The binder covers a surface formed by two helices and a short loop of a DUF4844 domain-containing protein from Duganella. Nonpolar side chains lie there among lysines and acidic residues.

Target sequence: MNYDPLVEVIDAPIEIDESTVTKLHILKMVEKFGSLPGENTAEEKQRLSTVLNDLLGRLIDGVQANPSKLWVLAEFQRSLCLVENEDTEGREHFGAELESIMDVLRIESSDGLLAAYLGGI

Starting minibinder, 68 residues: NSSAPDFSIEELRAIALELMEELGEEYGVDTDILEEMYRKLTTPGELKRFIYMLFQIKRIMRRLRRRQ

Folding the sequences together gives this model.
């Protein structure tokens, strides 16, 4: 078993209200990854959207019962494992969407989790 | 709670106003320009895309703060 960056996360409670879940739904509904550069971007857009929307679905379904930074970042990690081998632009755009989710959930830092999988954030 | 939630225009407008206020108060973004854009929006689709744009602006502002 390789090193698990999740062990460095310092857990904290998060405050969840009705607008929080609505904002997660909006992030799930909008078209994402439309500005990826390069060739074959439609396939990459679909892959990244599928992974991100699955994550958003899991957060929507579970965050009210699990209002915890560690729980959220554990769900992030499941998705990060699926995109860590995408090209640099794909990883950077995926990380930007994760930062928006962190902002919705009022999580200030991933405690190194995003950097461990995506590099240079 | 429904599998395909329909958010009312009023709900979407409230979220947009909240985000614009936060951008102005916390990040110093020029809210006059954002409000001008906001006043032209009339559909739920336009409001969702506007809200997404506000999230992107906030991410950029957070990154700029981190690099300072």
């Amino acid at each position: 078993m390789n090193y698990d960056p999740l062990v460095e996360v310092i857990d904290a409670p998060i405050e969840i209200d009705e607008s929080t879940v609505t904002k997660l739904h909006i992030l799930k509904m909008v078209e994402k990854f439309g500005s990826l550069p390069g060739e074959n971007t439609a396939e990459e857009k679909q892959r990244l959207s599928t992974v991100l929307n699955d994550l958003l679905g899991r957060l929507i379904d579970g965050v009210q019962a699990n209002p915890s930074k560690l729980w959220v970042l554990a769900e992030f990690q499941r998705s990060l494992c699926l995109v860590e081998n995408e090209d640099t632009e794909g990883r950077e755009h995926f990380g930007a969407e994760l930062e928006s989710i962190m902002d919705v959930l009022r999580i200030e830092s991933s405690d190194g989790l995003l950097a461990a999988y995506l590099g240079g954030i | 709670n429904s599998s395909a939630p329909d958010f009312s225009i009023e709900e979407l407008r409230a979220i947009a106003l909240e985000l614009m206020e936060e951008l102005g108060e916390e990040y110093g973004v020029d809210t006059d320009i954002l409000e001008e854009m906001y006043r032209k929006l009339t559909t739920p689709g336009e409001l969702k895309r506007f809200i997404y744009m506000l999230f992107q602006i906030k991410r950029i502002m957070r990154r700029l703060r981190r690099r300072q």

All structures here are computed, and each outcome comes from comparing predicted interfaces, with nothing measured. Each step edits the baseline, meaning the best binder so far.

## Step 1: F7L

I need a binder at least as good as the baseline. Does F7L clear that bar?

Yes, it is predicted to match it, though the baseline stays. In the binder's opening loop, Phe7 rests on target Thr22, His25 and Met29. Leucine trades target His25 for Ile26, apparently an even exchange of packing.

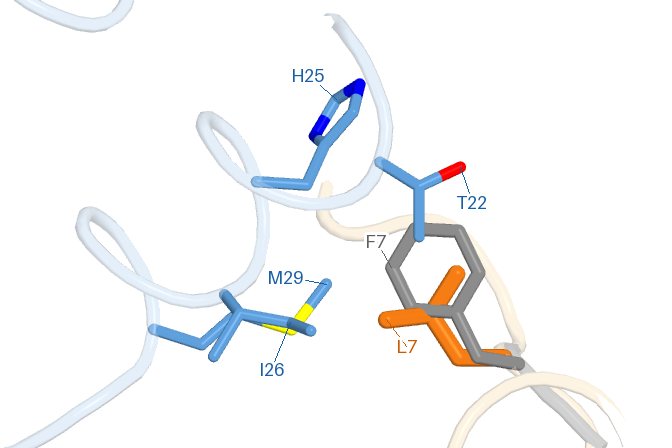
F7L near target Thr22, His25, Ile26 and Met29, with the old side chain gray, the new one orange and target residues blue. These views use one predicted model apiece and draw its polar contacts as dashes; only those that persist from model to model count as bonds in the text.

## Step 2: E18L/Y52L

Is binding diminished in the E18L/Y52L variant?

Yes, predicted binding is greatly diminished. Glu18 in binder helix 1 forms a salt bridge with target Lys23. Tyr52 in helix 3 lies against target Leu27, Val30, Lys32 and Glu97, hydrogen bonding to the last. Leucines can make neither polar link, but the variant cannot be placed reliably, and either edit could be responsible.

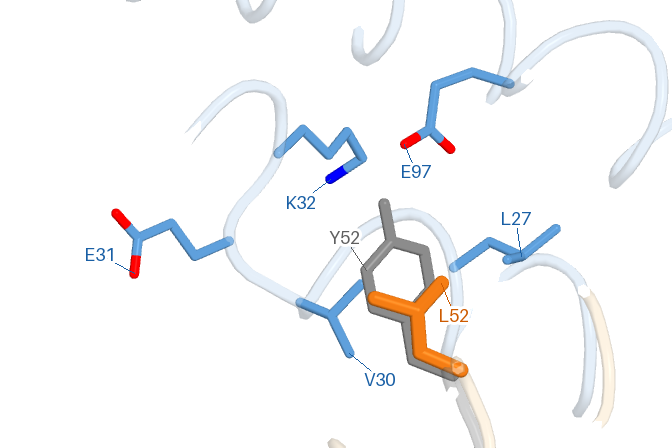
Y52L with target Leu27, Val30, Lys32 and Glu97.

## Step 3: R62S

Could you tell me whether R62S is likely to hurt the interaction?

No, the modelled interaction stays about the same. Arg62 in binder helix 3 hydrogen bonds to the backbone of target Glu99, while serine finds no lasting partner. Binder Lys58 also loses its salt bridge to target Asp103, so both links seem dispensable here. The edit is not kept.

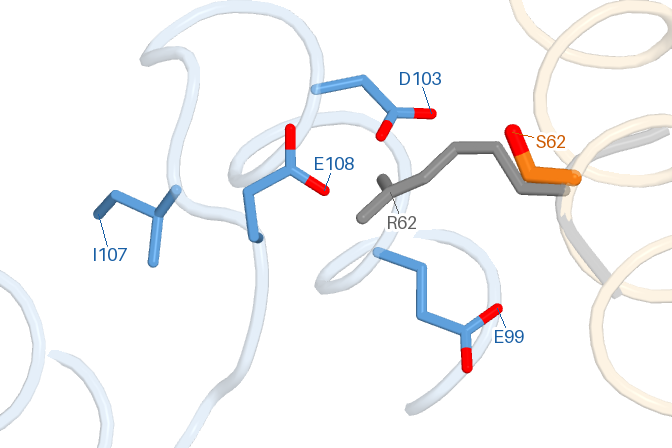
R62S beside target Glu99 and Asp103.

## Step 4: F55S

Does F55S at least match the baseline?

No, it falls far short in the prediction. Phe55 in binder helix 3 nestles against target Lys23, Leu27 and Val104. With serine, no dependable binding arrangement emerges, probably because a small polar side chain leaves this largely nonpolar patch uncovered.

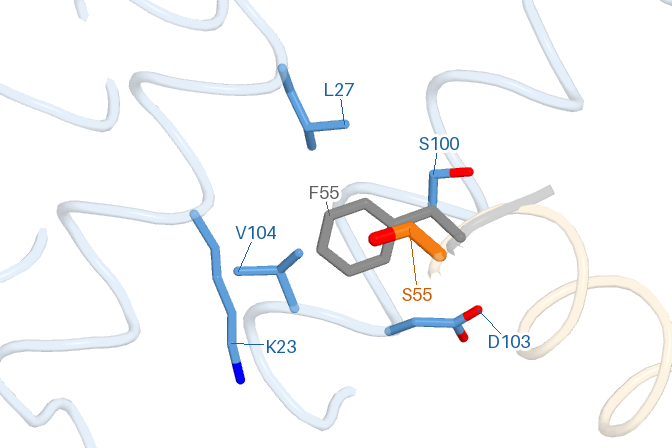
F55S facing target Lys23, Leu27 and Val104.

## Step 5: E18Y

Does E18Y diminish binding?

Yes, computed binding drops sharply, and the binder's placement becomes uncertain. Tyrosine lacks the negative charge that pairs binder Glu18 with target Lys23. Losing that salt bridge is a plausible cause, although the bulky ring may also interfere.

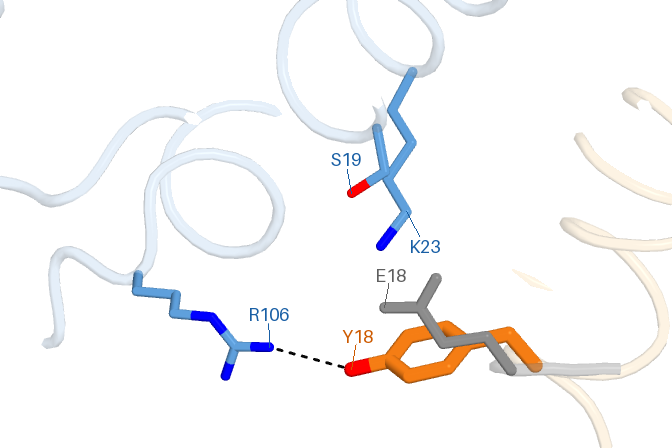
E18Y near target Ser19 and Lys23.

## Step 6: L12I

Is L12I likely to hurt the interaction?

No, it is predicted to help, and it joins the baseline. Leu12 in binder helix 1 touches target Ile26, whereas isoleucine, which branches closer to the backbone, has no consistent target contact. The contacts do not explain the gain.

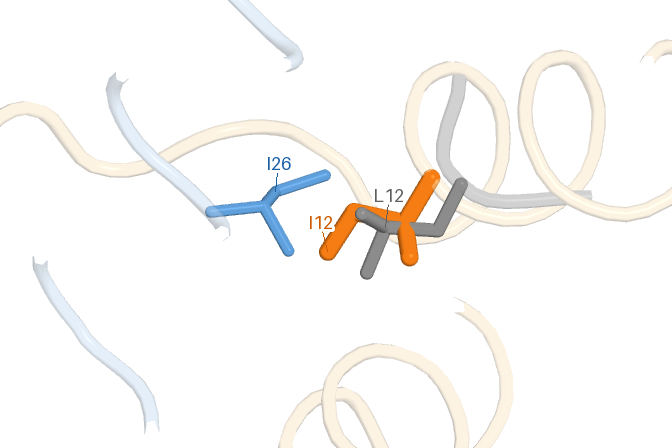
L12I beside target Ile26.

## Step 7: F7S/F55Q

I want to lose no ground. Does F7S/F55Q meet that standard?

No, it is predicted to fall far below it. Binder Ser7 only grazes target Thr22, giving up His25 and Met29, and binder Gln55 merely brushes target Lys23, Leu27 and Val104. Replacing both rings with polar groups probably costs too much packing, even though binder Ala4 now meets target His25.

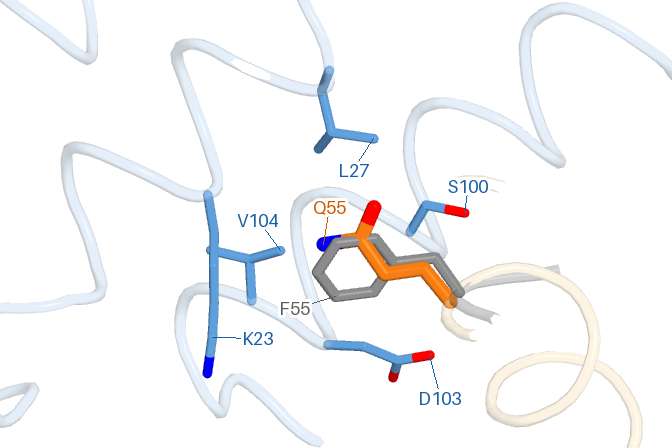
F55Q with target Lys23, Leu27 and Val104.

## Step 8: Y52Q

Is binding weaker with Y52Q?

Yes, it is expected to be much weaker. Glutamine keeps target Val30 and hydrogen bonds to the backbone of target Glu31, but lacks tyrosine's contacts with target Leu27, Lys32 and Glu97. Other contacts shift: binder Glu22 gains a salt bridge to target Lys23, while binder Arg62 loses one to target Asp103. The new links apparently cannot replace the broad ring and its hydroxyl.

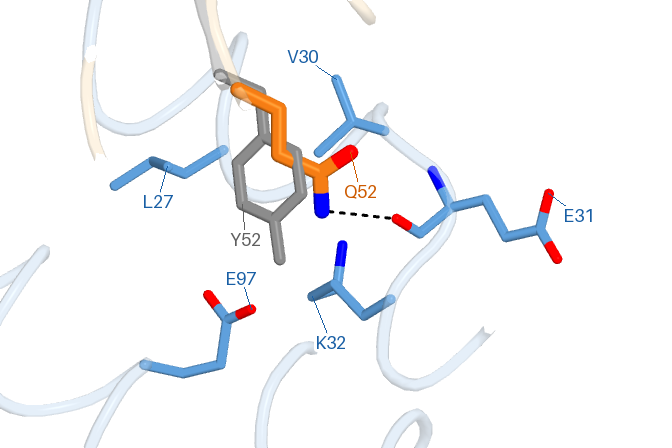
Y52Q among target Leu27, Val30, Glu31, Lys32 and Glu97.

## Step 9: I15L/E18F

Would you expect I15L/E18F to hurt the interaction?

Yes, the predicted harm is large. Ile15 in binder helix 1 sits against target Thr22 and Lys23, and binder Glu18 pairs with that lysine. The variant has no trustworthy modelled position. The result fits the earlier losses of Glu18's charge, though I15L may contribute.

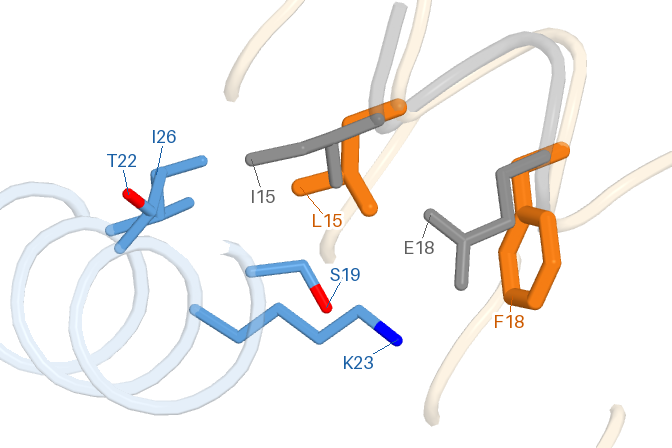
I15L/E18F near target Ser19, Thr22, Lys23 and Ile26.

## Step 10: R63K

Is R63K at least as good as the baseline?

Yes, the two are about level in the prediction, so the baseline stands. In binder helix 3, lysine preserves arginine's salt bridge to target Glu99, suggesting that either positive side chain serves.

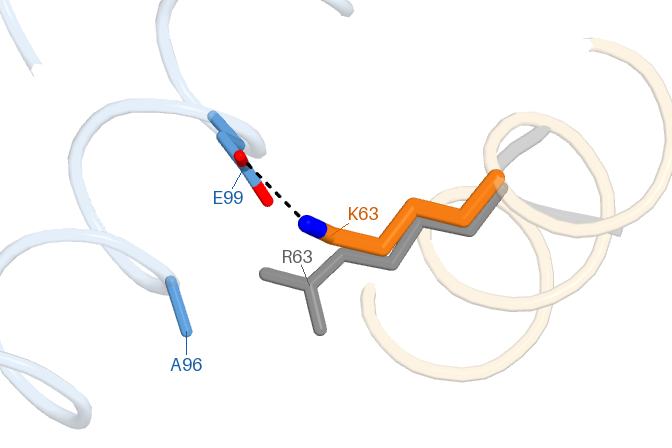
R63K beside target Ala96 and Glu99.

## Step 11: R62K

Is binding diminished by R62K?

No, predicted binding is enhanced, and the edit is carried forward. In this baseline, binder Arg62 forms a salt bridge with target Asp103, and lysine does too. Its smaller charged tip may fit better, but the unchanged pairing leaves the reason open.

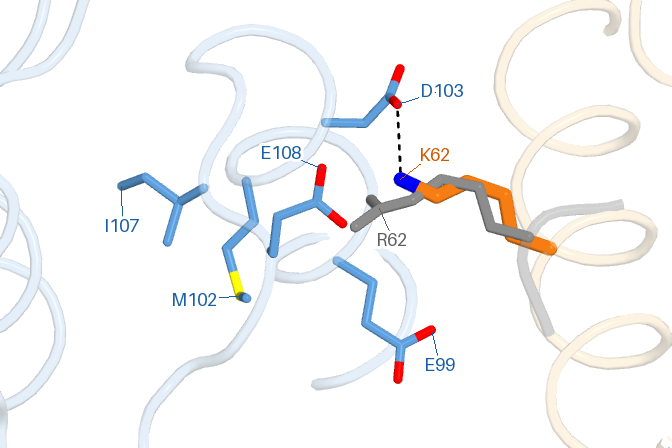
R62K with target Glu99, Asp103 and Glu108.

## Step 12: F55L/Q56E

Could you say whether F55L/Q56E is likely to do harm?

Yes, it weakens the modelled interaction. Binder Leu55 retains target Leu27 and Val104 but misses Lys23. Binder Gln56 hydrogen bonds to target Ser100, whereas glutamate there sits near target Glu97 and may repel it. Binder Glu18 also loses its salt bridge, and binder Ala4 leaves target Met29. Neither edit is tested alone.

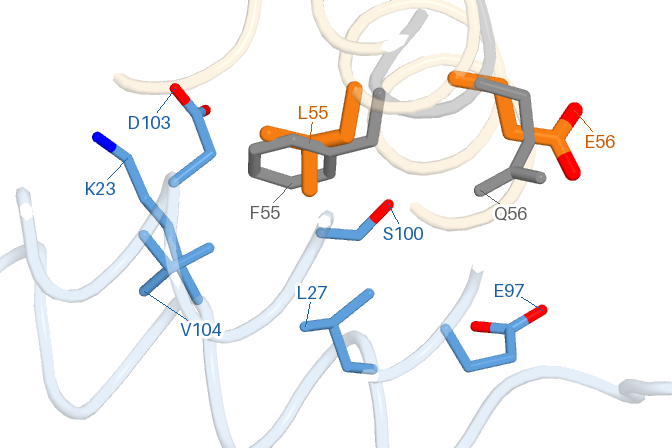
F55L/Q56E facing target Lys23, Leu27, Glu97, Ser100 and Val104.

## Step 13: F55I

Does F55I clear the bar set by the baseline?

Yes, it is predicted to match it, without replacing it. Isoleucine leans on target Ser100 instead of Lys23, Leu27 and Val104, while binder Lys62 gains a salt bridge to target Glu108. A ring thus seems optional here, though the new bridge may be compensating.

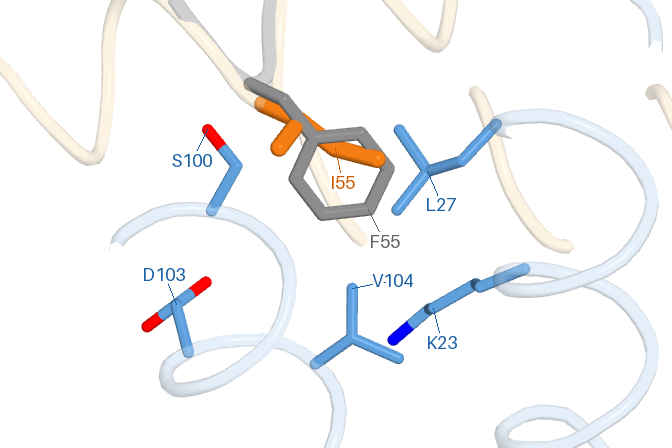
F55I near target Lys23, Leu27, Ser100 and Val104.

## Step 14: R66H

Does R66H reduce binding?

No, computed binding is essentially undiminished, and the baseline stays. Near the end of binder helix 3, Arg66 only skims target Glu99 in this baseline. Histidine makes no regular contact, so there is probably little to lose.

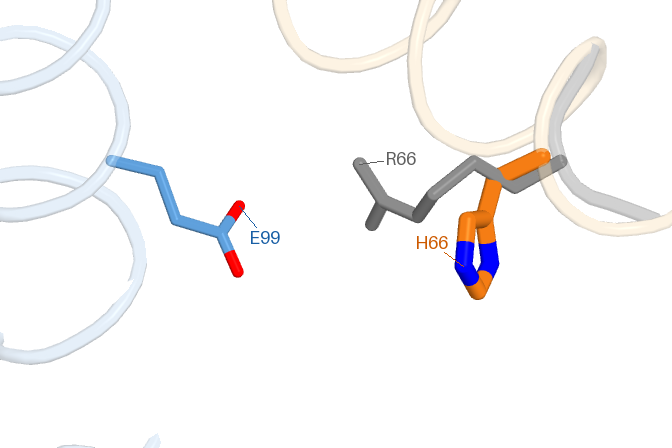
R66H beside target Glu99.

## Step 15: F55M/R59P

Might F55M/R59P hurt the interaction?

Yes, it is predicted to. Methionine keeps the partners of binder Phe55. Binder Arg59 lies against target Ala96 and Glu99, but proline retains only the latter, and binder Ala4 loses target Met29. Proline lacks a backbone hydrogen bond donor and may distort helix 3, although its effect is not isolated.

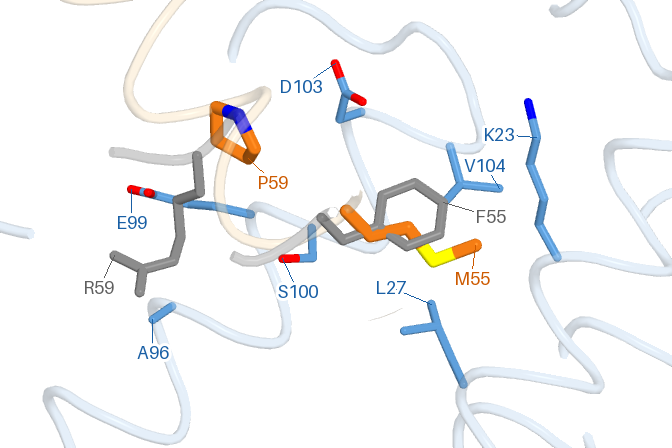
F55M/R59P with target Lys23, Leu27, Ala96, Glu99 and Val104.

## Step 16: K48E/R59V

I need something no worse than the baseline. Does K48E/R59V qualify?

Yes, it surpasses it in the prediction, and both edits are kept. In binder helix 3, Glu48 retains lysine's contact with target Ile26 but drops Met29. Binder Val59 meets target Glu99 and Ser100, where arginine meets Ala96 and Glu99. Binder Arg66 gains a salt bridge to target Glu99, while binder Ala4 leaves target Met29. The helix may settle more favorably, but the credit belongs to the pair.

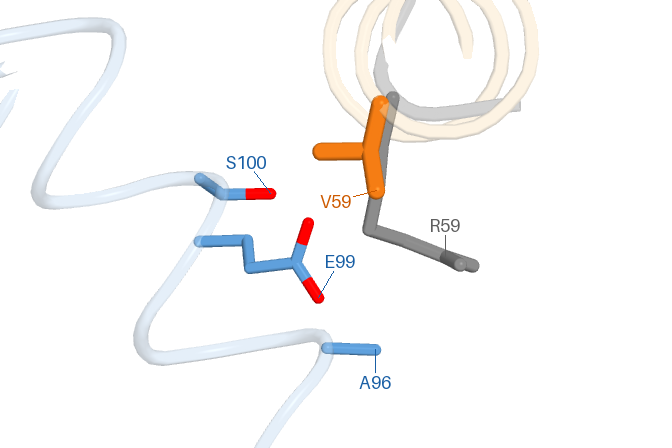
R59V near target Ala96, Glu99 and Ser100.

## Step 17: M37A

Is binding diminished in the M37A variant?

No, predicted binding holds about steady, and the edit is set aside. Neither methionine nor alanine at this position in binder helix 2 consistently reaches the target, which probably explains the tolerance.

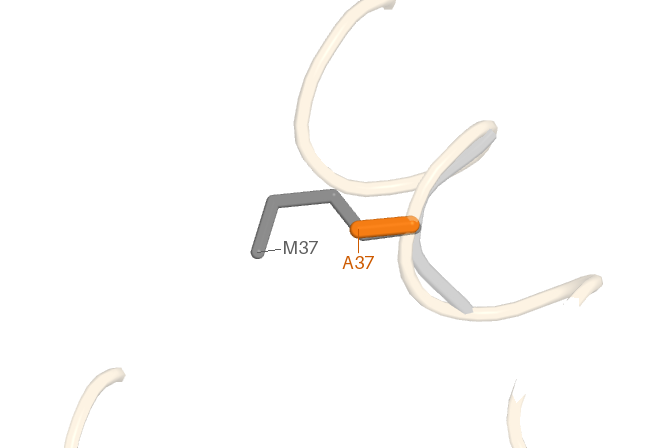
M37A, with no target residue near enough to draw.

## Step 18: F7L

Is F7L likely to hurt the current baseline?

No, the modelled interaction is about the same, and Phe7 stays. Its ring now contacts target Thr22 and His25, while leucine contacts target Thr22 and Met29. The binder's loop again appears to accept either nonpolar side chain.

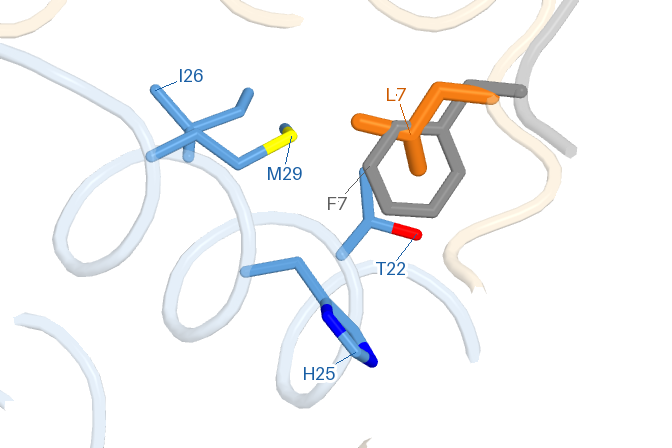
F7L with target Thr22, His25, Ile26 and Met29.

## Step 19: I15L/R49I

Does I15L/R49I measure up to the baseline?

No, it is predicted to fall short. Binder Leu15 keeps target Lys23 but loses Thr22, while position 49 in binder helix 3 hardly reaches target Val30 before or after. Isoleucine's shape may suit position 15 better, but removing the charge at 49 could also matter.

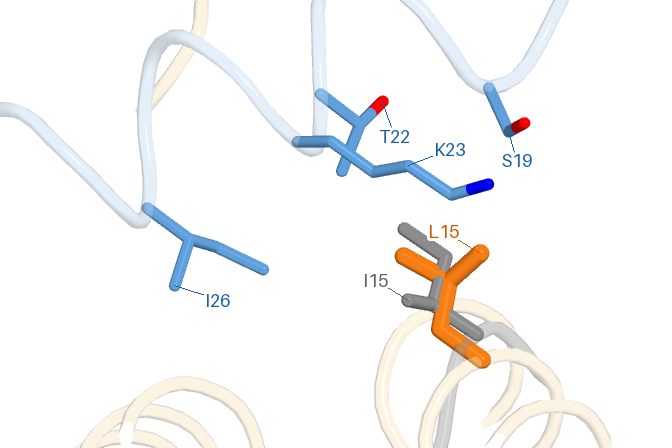
I15L near target Thr22, Lys23 and Ile26.

## The resulting design

Which design comes out best?

The baseline from step 16, carrying L12I/K48E/R59V/R62K, is the best, with a predicted interface far better than the starting one.

Its sequence: NSSAPDFSIEEIRAIALELMEELGEEYGVDTDILEEMYRKLTTPGELERFIYMLFQIKVIMKRLRRRQ

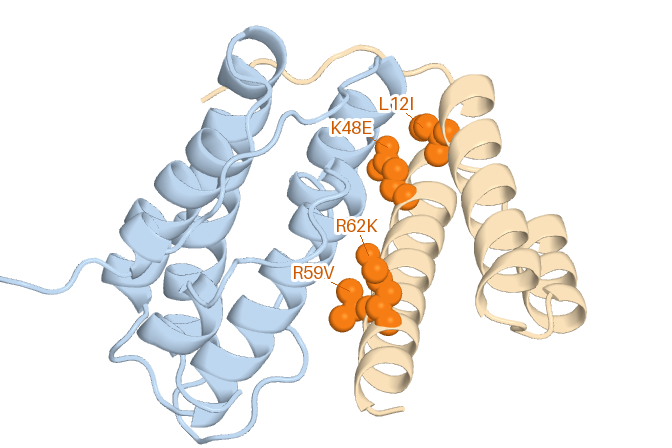
The whole final complex, with the target pale blue, the binder pale orange and side chains that differ from the start as orange spheres.

What does this target want from a binder?

The predictions favor nonpolar packing bordered by complementary charges. Three binder positions appear to carry the interface. Glu18 supplies a negative charge for target Lys23. Tyr52 spreads a ring over target Val30 and Lys32 and hydrogen bonds to target Glu97. Phe55 covers target Lys23, Leu27 and Val104, with isoleucine a tolerated substitute.

Around these, the predictions favor isoleucine at binder position 12, keeping Ile15, phenylalanine or leucine at 7, and Glu48 together with Val59. Positive side chains late in helix 3 suit target Glu99 and Asp103, with lysine preferred at 62, though some can be replaced at little predicted cost.

The clearest things to avoid are serine at binder position 55, glutamine at 52 and a bulky neutral residue at 18. Evidence from paired edits also argues, less firmly, against an acid at 56 and proline at 59.